The target is 4a-hydroxytetrahydrobiopterin dehydratase from Cyanophyceae.

Target sequence: MVLANKANSSPEDIGANLTPDEIKDSLGVLTGWDLVDGHHLHKAWTFQDFSSALDWVSHAGAICEKQGHHADFKLGWGYAEAITYTHQSEGLTRADIALATELDSIEGVDMS

Starting nanobody, numbered sequentially along the chain: EVQLVESGGGLVQAGGSLRLSCVASGIDLSLNIMAWYRQPPGNERDWVATIFRKYKTYADSVKGRFTVSRDNAKNTLYLQMNSLEPEDTATYYCWDYGHKIWGQGTLVTVSS

Co-folded model of the target and the binder:
């Protein structure tokens, strides 16, 4: 009931679902994110080992908490994946683009 | 008892530099996700930067001008601030995500 309150999200703060043109424009400036089924964004990163991936996911989790918008993560030896969409609207909103953008901005990934 | 103590603030002219410190006691900074926030006069606290292990993320407004770092031997978090602007005027706080505690803040005033 108050999922959005802990995350500082609300329908009005999230905005409307992005149009196909808006999604296309956003994907043009994001790096390595794929649109899946017209529904969510997905990206994977590679790392040298398991601890590097785990640490990255921990840092990415703090970003999610700060933004009040959360991705699903998968990780294993040498990789991590992020999946983001707006559950309340069953699609993509500005919040997904903001999150994807900040996850791309994490420094330290390319030092492998 | 966990404490975070910020220092290094002061008055500086636009274009100048300052280095802020946050000394931690009762915790090991190297094991925690740490952040810098700032509160401009009359405004809410704004996120500035986050660091965990080798990973760092910056707010767009400070990217390229500020660098977060830490010295594990001194259990100290740093914020190097270059090319300061009047808009950087704020009380700066360090934040420990793991224990959810703030320091008491250090004031930075940037004059034109």
């Amino acid at each position: 009931m108050v999922l959005a309150n802990k995350a500082n999200s609300s329908p009005e703060d999230i905005g409307a679902n992005l149009t196909p043109d808006e999604i296309k424009d956003s994907l043009g400036v994001l790096t390595g994110w794929d649109l899946v089924d017209g529904h969510h964004l997905h990206k994977a990163w590679t790392f040298q080992d398991f601890s590097s991936a785990l640490d990255w996911v921990s840092h990415a989790g703090a970003i999610c908490e700060k933004q009040g918008h959360h991705a699903d993560f998968k990780l294993g030896w040498g990789y991590a994946e992020a999946i983001t969409y707006t559950h309340q609207s069953e699609g993509l909103t500005r919040a997904d683009i903001a999150l994807a953008t900040e996850l791309d901005s994490i420094e330290g990934v390319d030092m492998s | 008892e966990v404490q975070l103590v910020e220092s290094g603030g002061g008055l500086v002219q636009a274009g100048g530099s300052l280095r802020l410190s946050c000394v931690a006691s009762g915790i090991d900074l190297s094991l925690n996700i740490m952040a810098w926030y700032r509160q401009p006069p009359g405004n809410e606290r704004d996120w500035v930067a986050t660091i965990f292990r080798k990973y760092k993320t910056y707010a767009d407004s400070v990217k390229g001008r500020f660098t977060v770092s830490r010295d594990n031997a001194k259990n100290t978090l740093y914020l190097q601030m270059n090319s300061l602007e009047p808009e950087d005027t704020a009380t700066y706080y360090c934040w420990d995500y793991g224990h959810k505690i703030w320091g008491q803040g250090t004031l930075v005033t940037v004059s034109s």

All structures and binding outcomes here are computer predictions, not measurements.

## Mutant 1

What do Y55F and T57N in the nanobody's CDR2 do?

They are predicted to boost binding and are carried forward. F55 loses tyrosine's hydrogen bond to the target's S52 backbone but stays nestled among target F47, D55, W56, H59, I106, G108 and V109, a largely nonpolar pocket. N57 keeps threonine's hydrogen bond to target H59 and trades packing against I63 and E102 for a hydrogen bond to E102. Either mutation could account for the gain.

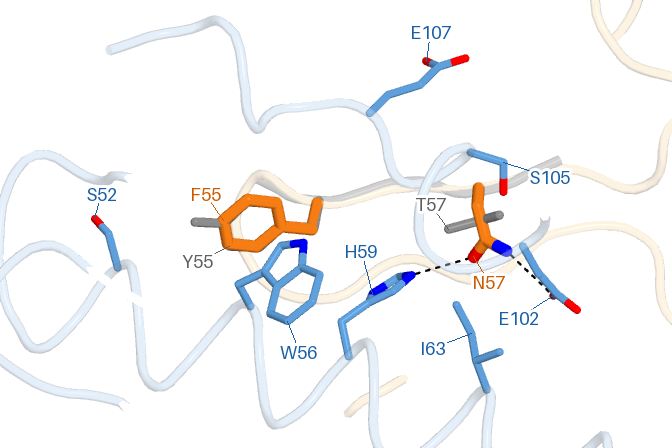
Y55F and T57N, with old side chains gray, new ones orange, and target residues including S52, H59 and E102 blue. Dashes in these pictures mark polar contacts in a single prediction; the description keeps to bonds found in a majority of the models.

## Mutant 2

How does the design respond to F52S, R53I, F55Y and N57A, all in CDR2?

Predicted affinity decreases sharply, and the mutant cannot be reliably placed on the target. Plausible causes are the removal of binder F52's ring from target D55, S58 and H59, of R53's salt bridge to target D55, and of N57's hydrogen-bonding amide.

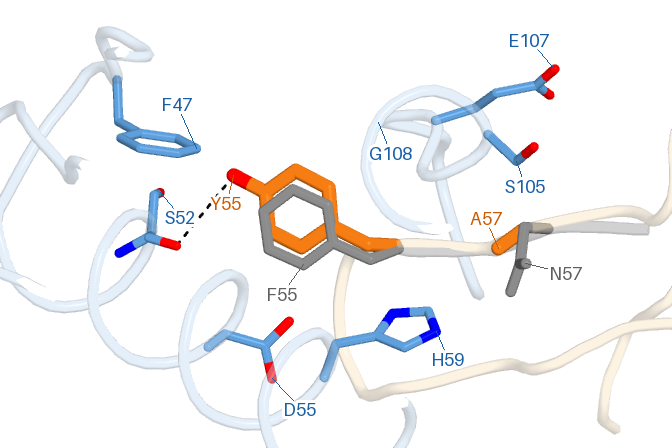
F55Y and N57A beside target F47, D55, H59 and S105.

## Mutant 3

What happens when I33Q in CDR1 is paired with F55R?

The mutant is predicted to bind far more weakly, with no dependable model of the complex. I33 had rested against target S58 and A62. Arginine at binder position 55 would bring a charge into the largely nonpolar pocket, probably the greater problem.

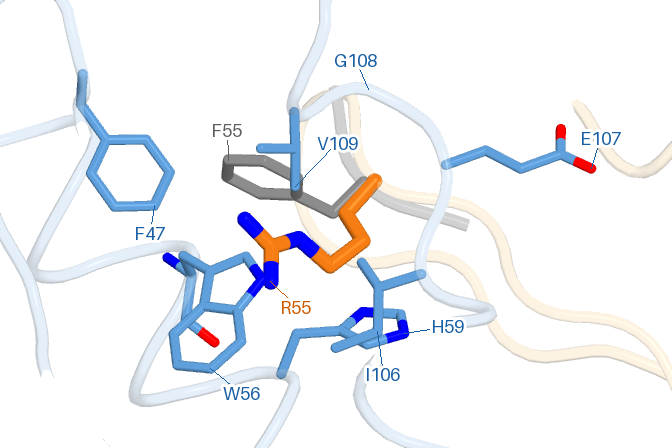
F55R overlaid on the earlier pose, among target F47, W56, I106 and V109.

## Mutant 4

Where does a mutant with I33A, F52W, K54E and Y58R rank?

It ranks far worse, and its placement is uncertain. Tryptophan may be too bulky for F52's spot on the target helix. Binder K54 had grazed target E107 and Y58 had leaned on it, so a glutamate at 54 might also be repelled.

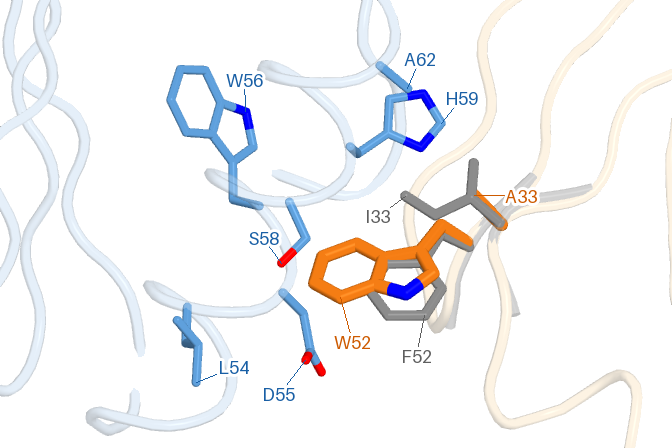
F52W and I33A on the earlier pose, facing target D55, S58, H59 and A62.

## Mutant 5

Do I33S in CDR1 and Y58L in CDR2 alter predicted affinity?

It stays about the same, and neither is kept. S33 only brushes target S58, H59 and A62, and L58 scarcely reaches target E107. Elsewhere, binder T50 and N57 gain packing against target I63, W47 loses target E102, and N57's hydrogen bond to E102 moves to its backbone. The original side chains seem dispensable, though these shifts may compensate.

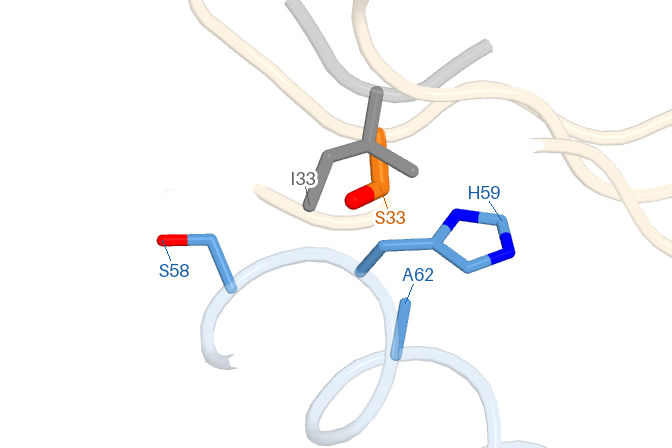
I33S opposite target S58, H59 and A62.

## Mutant 6

What follows from I33L, R53L and F55L, together with Y97K in CDR3?

They are predicted to diminish binding greatly, leaving no trustworthy pose. Leucine cannot reproduce R53's salt bridge to target D55 and probably fills the pocket less well than F55. Y97's ring, which lay against target A62, is also gone.

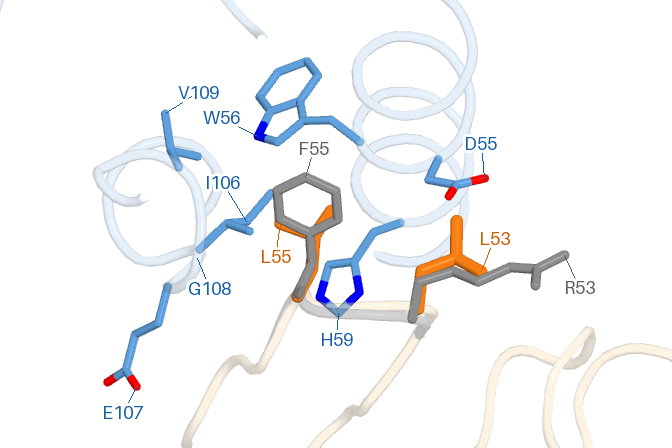
F55L and R53L superimposed on the earlier pose, near target D55, W56 and I106.

## Mutant 7

How do the conservative mutations F52L and Y97F fare?

The pair ranks far worse, and its contacts cannot be assigned reliably. Y97F removes only a hydroxyl, whereas F52L takes a flat aromatic face away from target D55, S58 and H59. That makes F52L the likelier cause, although it is not tested alone.

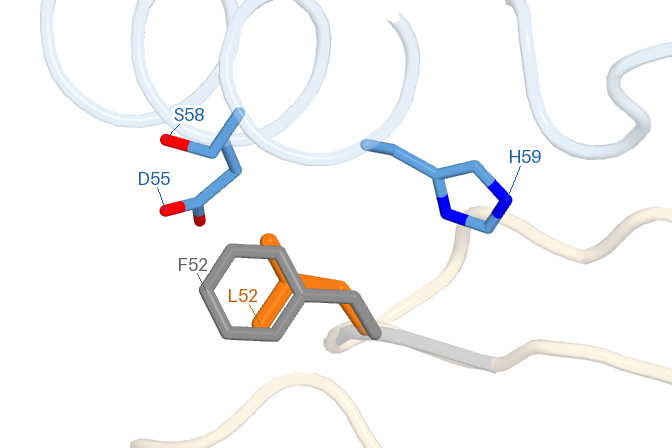
F52L beside target D55, S58 and H59.

## Mutant 8

What is the effect of T50Q, K54L and F55V in CDR2, plus Y97R?

Predicted affinity decreases steeply, and no clear binding mode emerges. Valine is probably too short for F55's pocket, while glutamine may crowd target H59, which the small T50 had touched. The other mutations may contribute too.

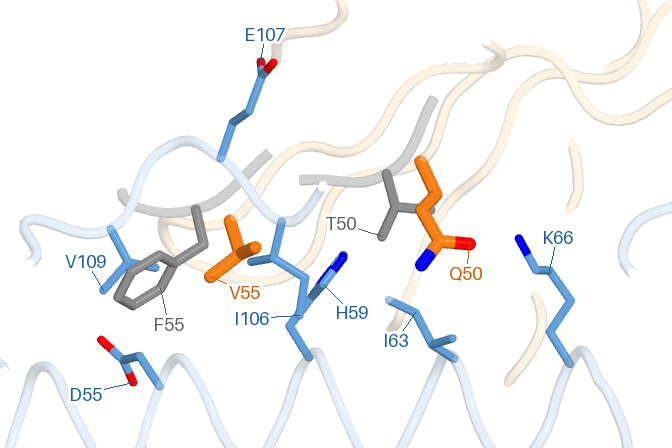
F55V and T50Q with target H59, I63, I106 and V109.

## Mutant 9

What if F52G accompanies F55Y?

This mutant is predicted to bind far worse and has no well-defined pose. Tyrosine at 55 fitted the pocket in the starting design, so suspicion falls on glycine, which offers the target helix no side chain and may loosen CDR2.

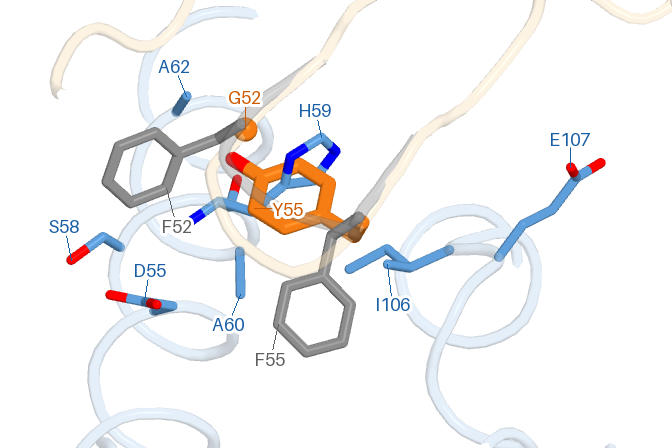
F55Y and F52G placed on the earlier pose, with target D55, S58, H59 and I106.

## Mutant 10

What comes of D28T in CDR1, K56R in CDR2, and Y97W and H99N in CDR3?

The mutant is predicted to bind more tightly and becomes the best design so far, with all four mutations carried forward. Where Y97 met only target A62, the larger W97 also covers E65 and K66. Binder R45 and W95 gain contact with target M1 and L3, respectively.

R56 retains lysine's backbone-to-backbone hydrogen bond with target E107, and positions 28 and 99 make no lasting contact before or after. Tryptophan's broader packing is the likeliest explanation, though it is not isolated.

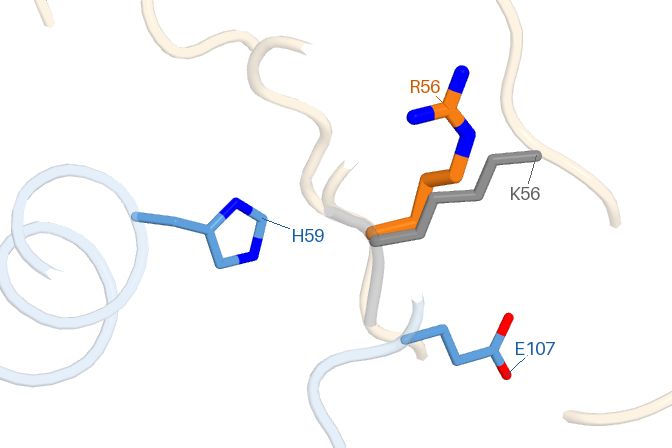
K56R alongside target H59 and E107.

## Mutant 11

How do N32H in CDR1 and G98A in CDR3 affect the ranking?

It is essentially unchanged, so they are not kept. Neither position engages the target steadily, before or after. The contacts with target M1 and L3 disappear, which suggests that they contribute little.

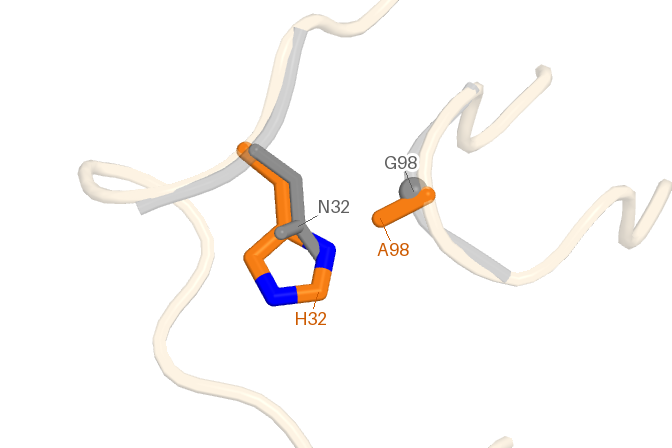
N32H and G98A, with no target residue near enough to draw.

## Mutant 12

What results from L29I in CDR1, R56K, N57T and W97E?

They are predicted to diminish binding substantially. In the best design so far, N57 hydrogen-bonds to target H59, E102 and S105 and touches I106; threonine keeps only the H59 bond. E97 merely skims target A62 and E65, losing tryptophan's packing and perhaps being repelled by E65.

The target M1 and L3 contacts also go, while binder position 56 keeps its backbone bond and 29 stays off the interface. Positions 57 and 97 thus seem responsible.

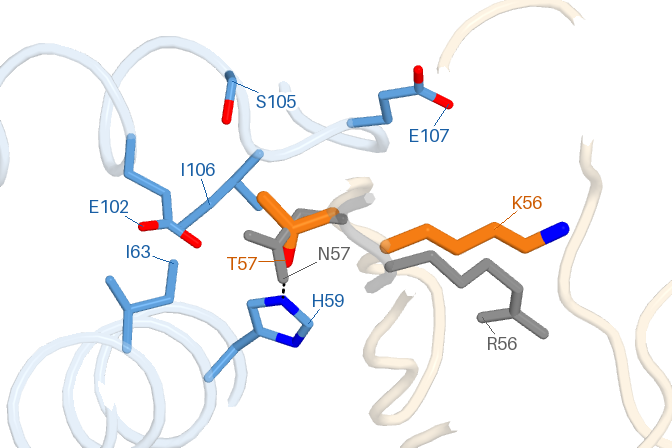
N57T and R56K near target H59, E102, S105 and E107.

## Mutant 13

Do I51P and K54N in CDR2 matter?

The mutant is predicted to bind much more weakly, with no reliable pose. Contacts do not explain this, since I51 hardly met target H59 and K54 only grazed target S52, E107 and G108. Proline may distort the backbone that positions binder F52.

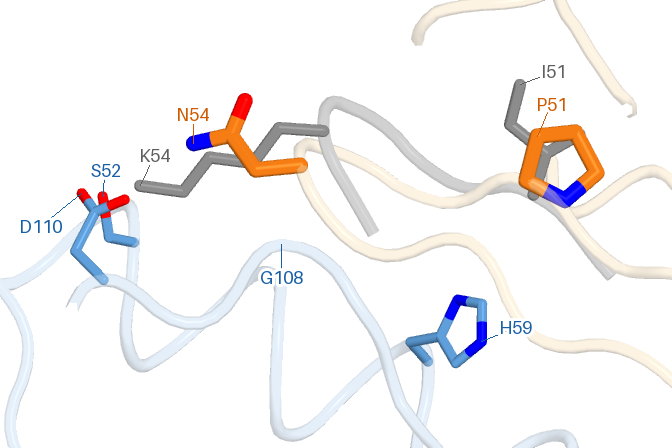
K54N and I51P laid over the earlier pose, near target S52, H59 and G108.

## Mutant 14

How does CDR2 respond to T50P, F55L, N57F and Y58E?

The design ranks far worse, and its orientation is unresolved. Phenylalanine cannot make N57's side-chain hydrogen bonds, leucine lacks F55's ring, and E58 would put an acid beside target E107. Proline at 50 could also strain the backbone.

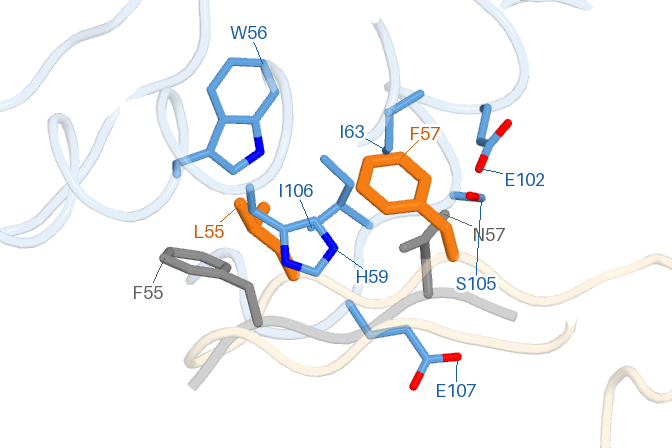
F55L and N57F on the earlier pose, among target W56, H59, E102 and S105.

## Mutant 15

What about L29V in CDR1 with G98A?

Predicted affinity holds roughly level, and the best design so far stands. Both positions remain without steady target contact. Binder R45 and W95 again let go of target M1 and L3 at no evident cost.

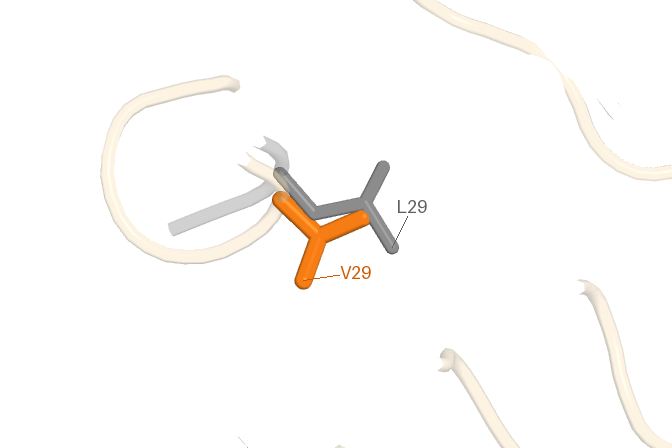
L29V, with no target residue within drawing range.

## Mutant 16

What do I33M, F52R, R53N and F55W do together?

Predicted affinity decreases greatly, and the modelled complex is unreliable. Asparagine cannot form R53's salt bridge to target D55, and arginine at 52 apparently does not make up for it. Tryptophan may also overfill F55's pocket.

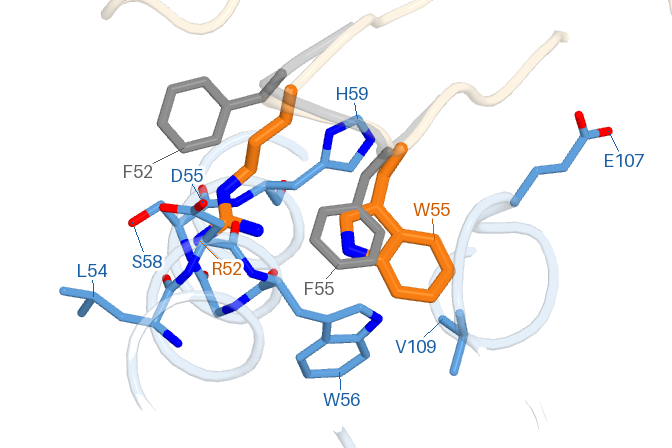
F55W and F52R overlaid on the earlier pose, beside target D55, W56, S58 and H59.

## Mutant 17

How does the combination of F52Y and N57F perform?

It is predicted to bind much worse, without a credible pose. F52Y adds only a hydroxyl, while N57F puts a bulky nonpolar ring where an amide bonded to target H59, E102 and S105. The latter looks more disruptive, but either could be responsible.

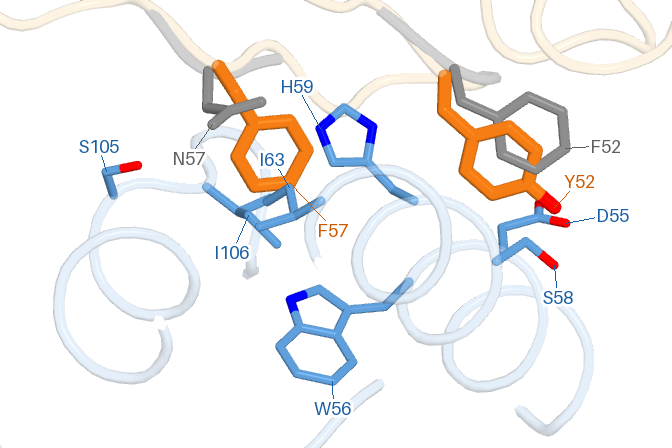
N57F and F52Y set on the earlier pose, with target D55, S58, H59 and S105.

## Mutant 18

Where do K54T, F55W, N57S and Y58M leave the design?

It ranks far worse, and its new contacts are uncertain. Serine may be too short to reach N57's partners, and tryptophan too large to sit among target F47, W56 and V109.

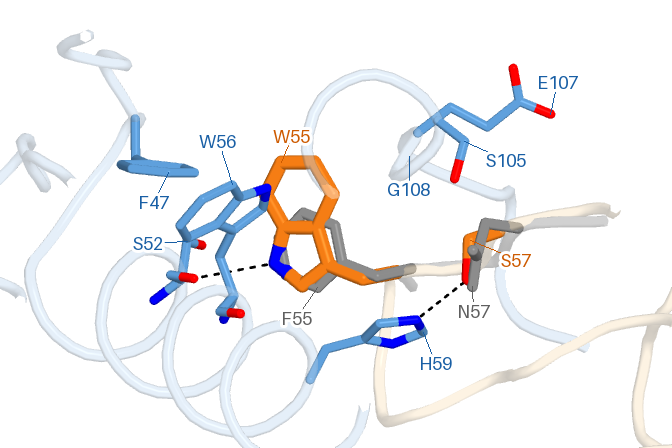
F55W and N57S with target F47, W56, H59 and S105.

## The resulting design

Mutant 10 is the best overall and ranks far better than the start. It carries D28T, Y55F, K56R, T57N, Y97W and H99N, and its interface is modelled with confidence.

Final sequence: EVQLVESGGGLVQAGGSLRLSCVASGITLSLNIMAWYRQPPGNERDWVATIFRKFRNYADSVKGRFTVSRDNAKNTLYLQMNSLEPEDTATYYCWDWGNKIWGQGTLVTVSS

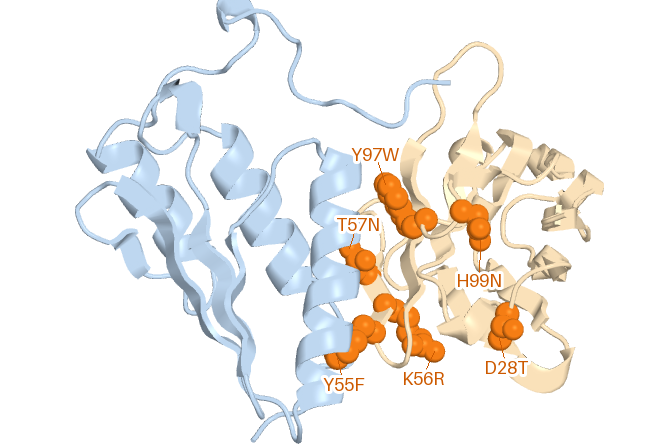
The whole final complex, with the target pale blue, the binder pale orange, and side chains that differ from the start as orange spheres.

## What this target wants

The predictions favor an interface centred on CDR2. Binder F55 fills the pocket around target F47, W56, I106 and V109, and binder F52 lies against the target helix at D55, S58 and H59. R53 supplies a positive charge for target D55, N57 an amide for target H59, E102 and S105, and position 56 a backbone bond to target E107. In CDR3, they favor a broad aromatic side chain at 97, covering target A62, E65 and K66.

Binder positions 28, 29, 32, 98 and 99 accept some change, as do 33 and 58. The predictions disfavor replacing F52 or R53, charged or differently sized residues at 55, losing the amide at 57, charge at 97, and proline at 50 or 51. Because every mutant combines mutations, each of these preferences is an inference.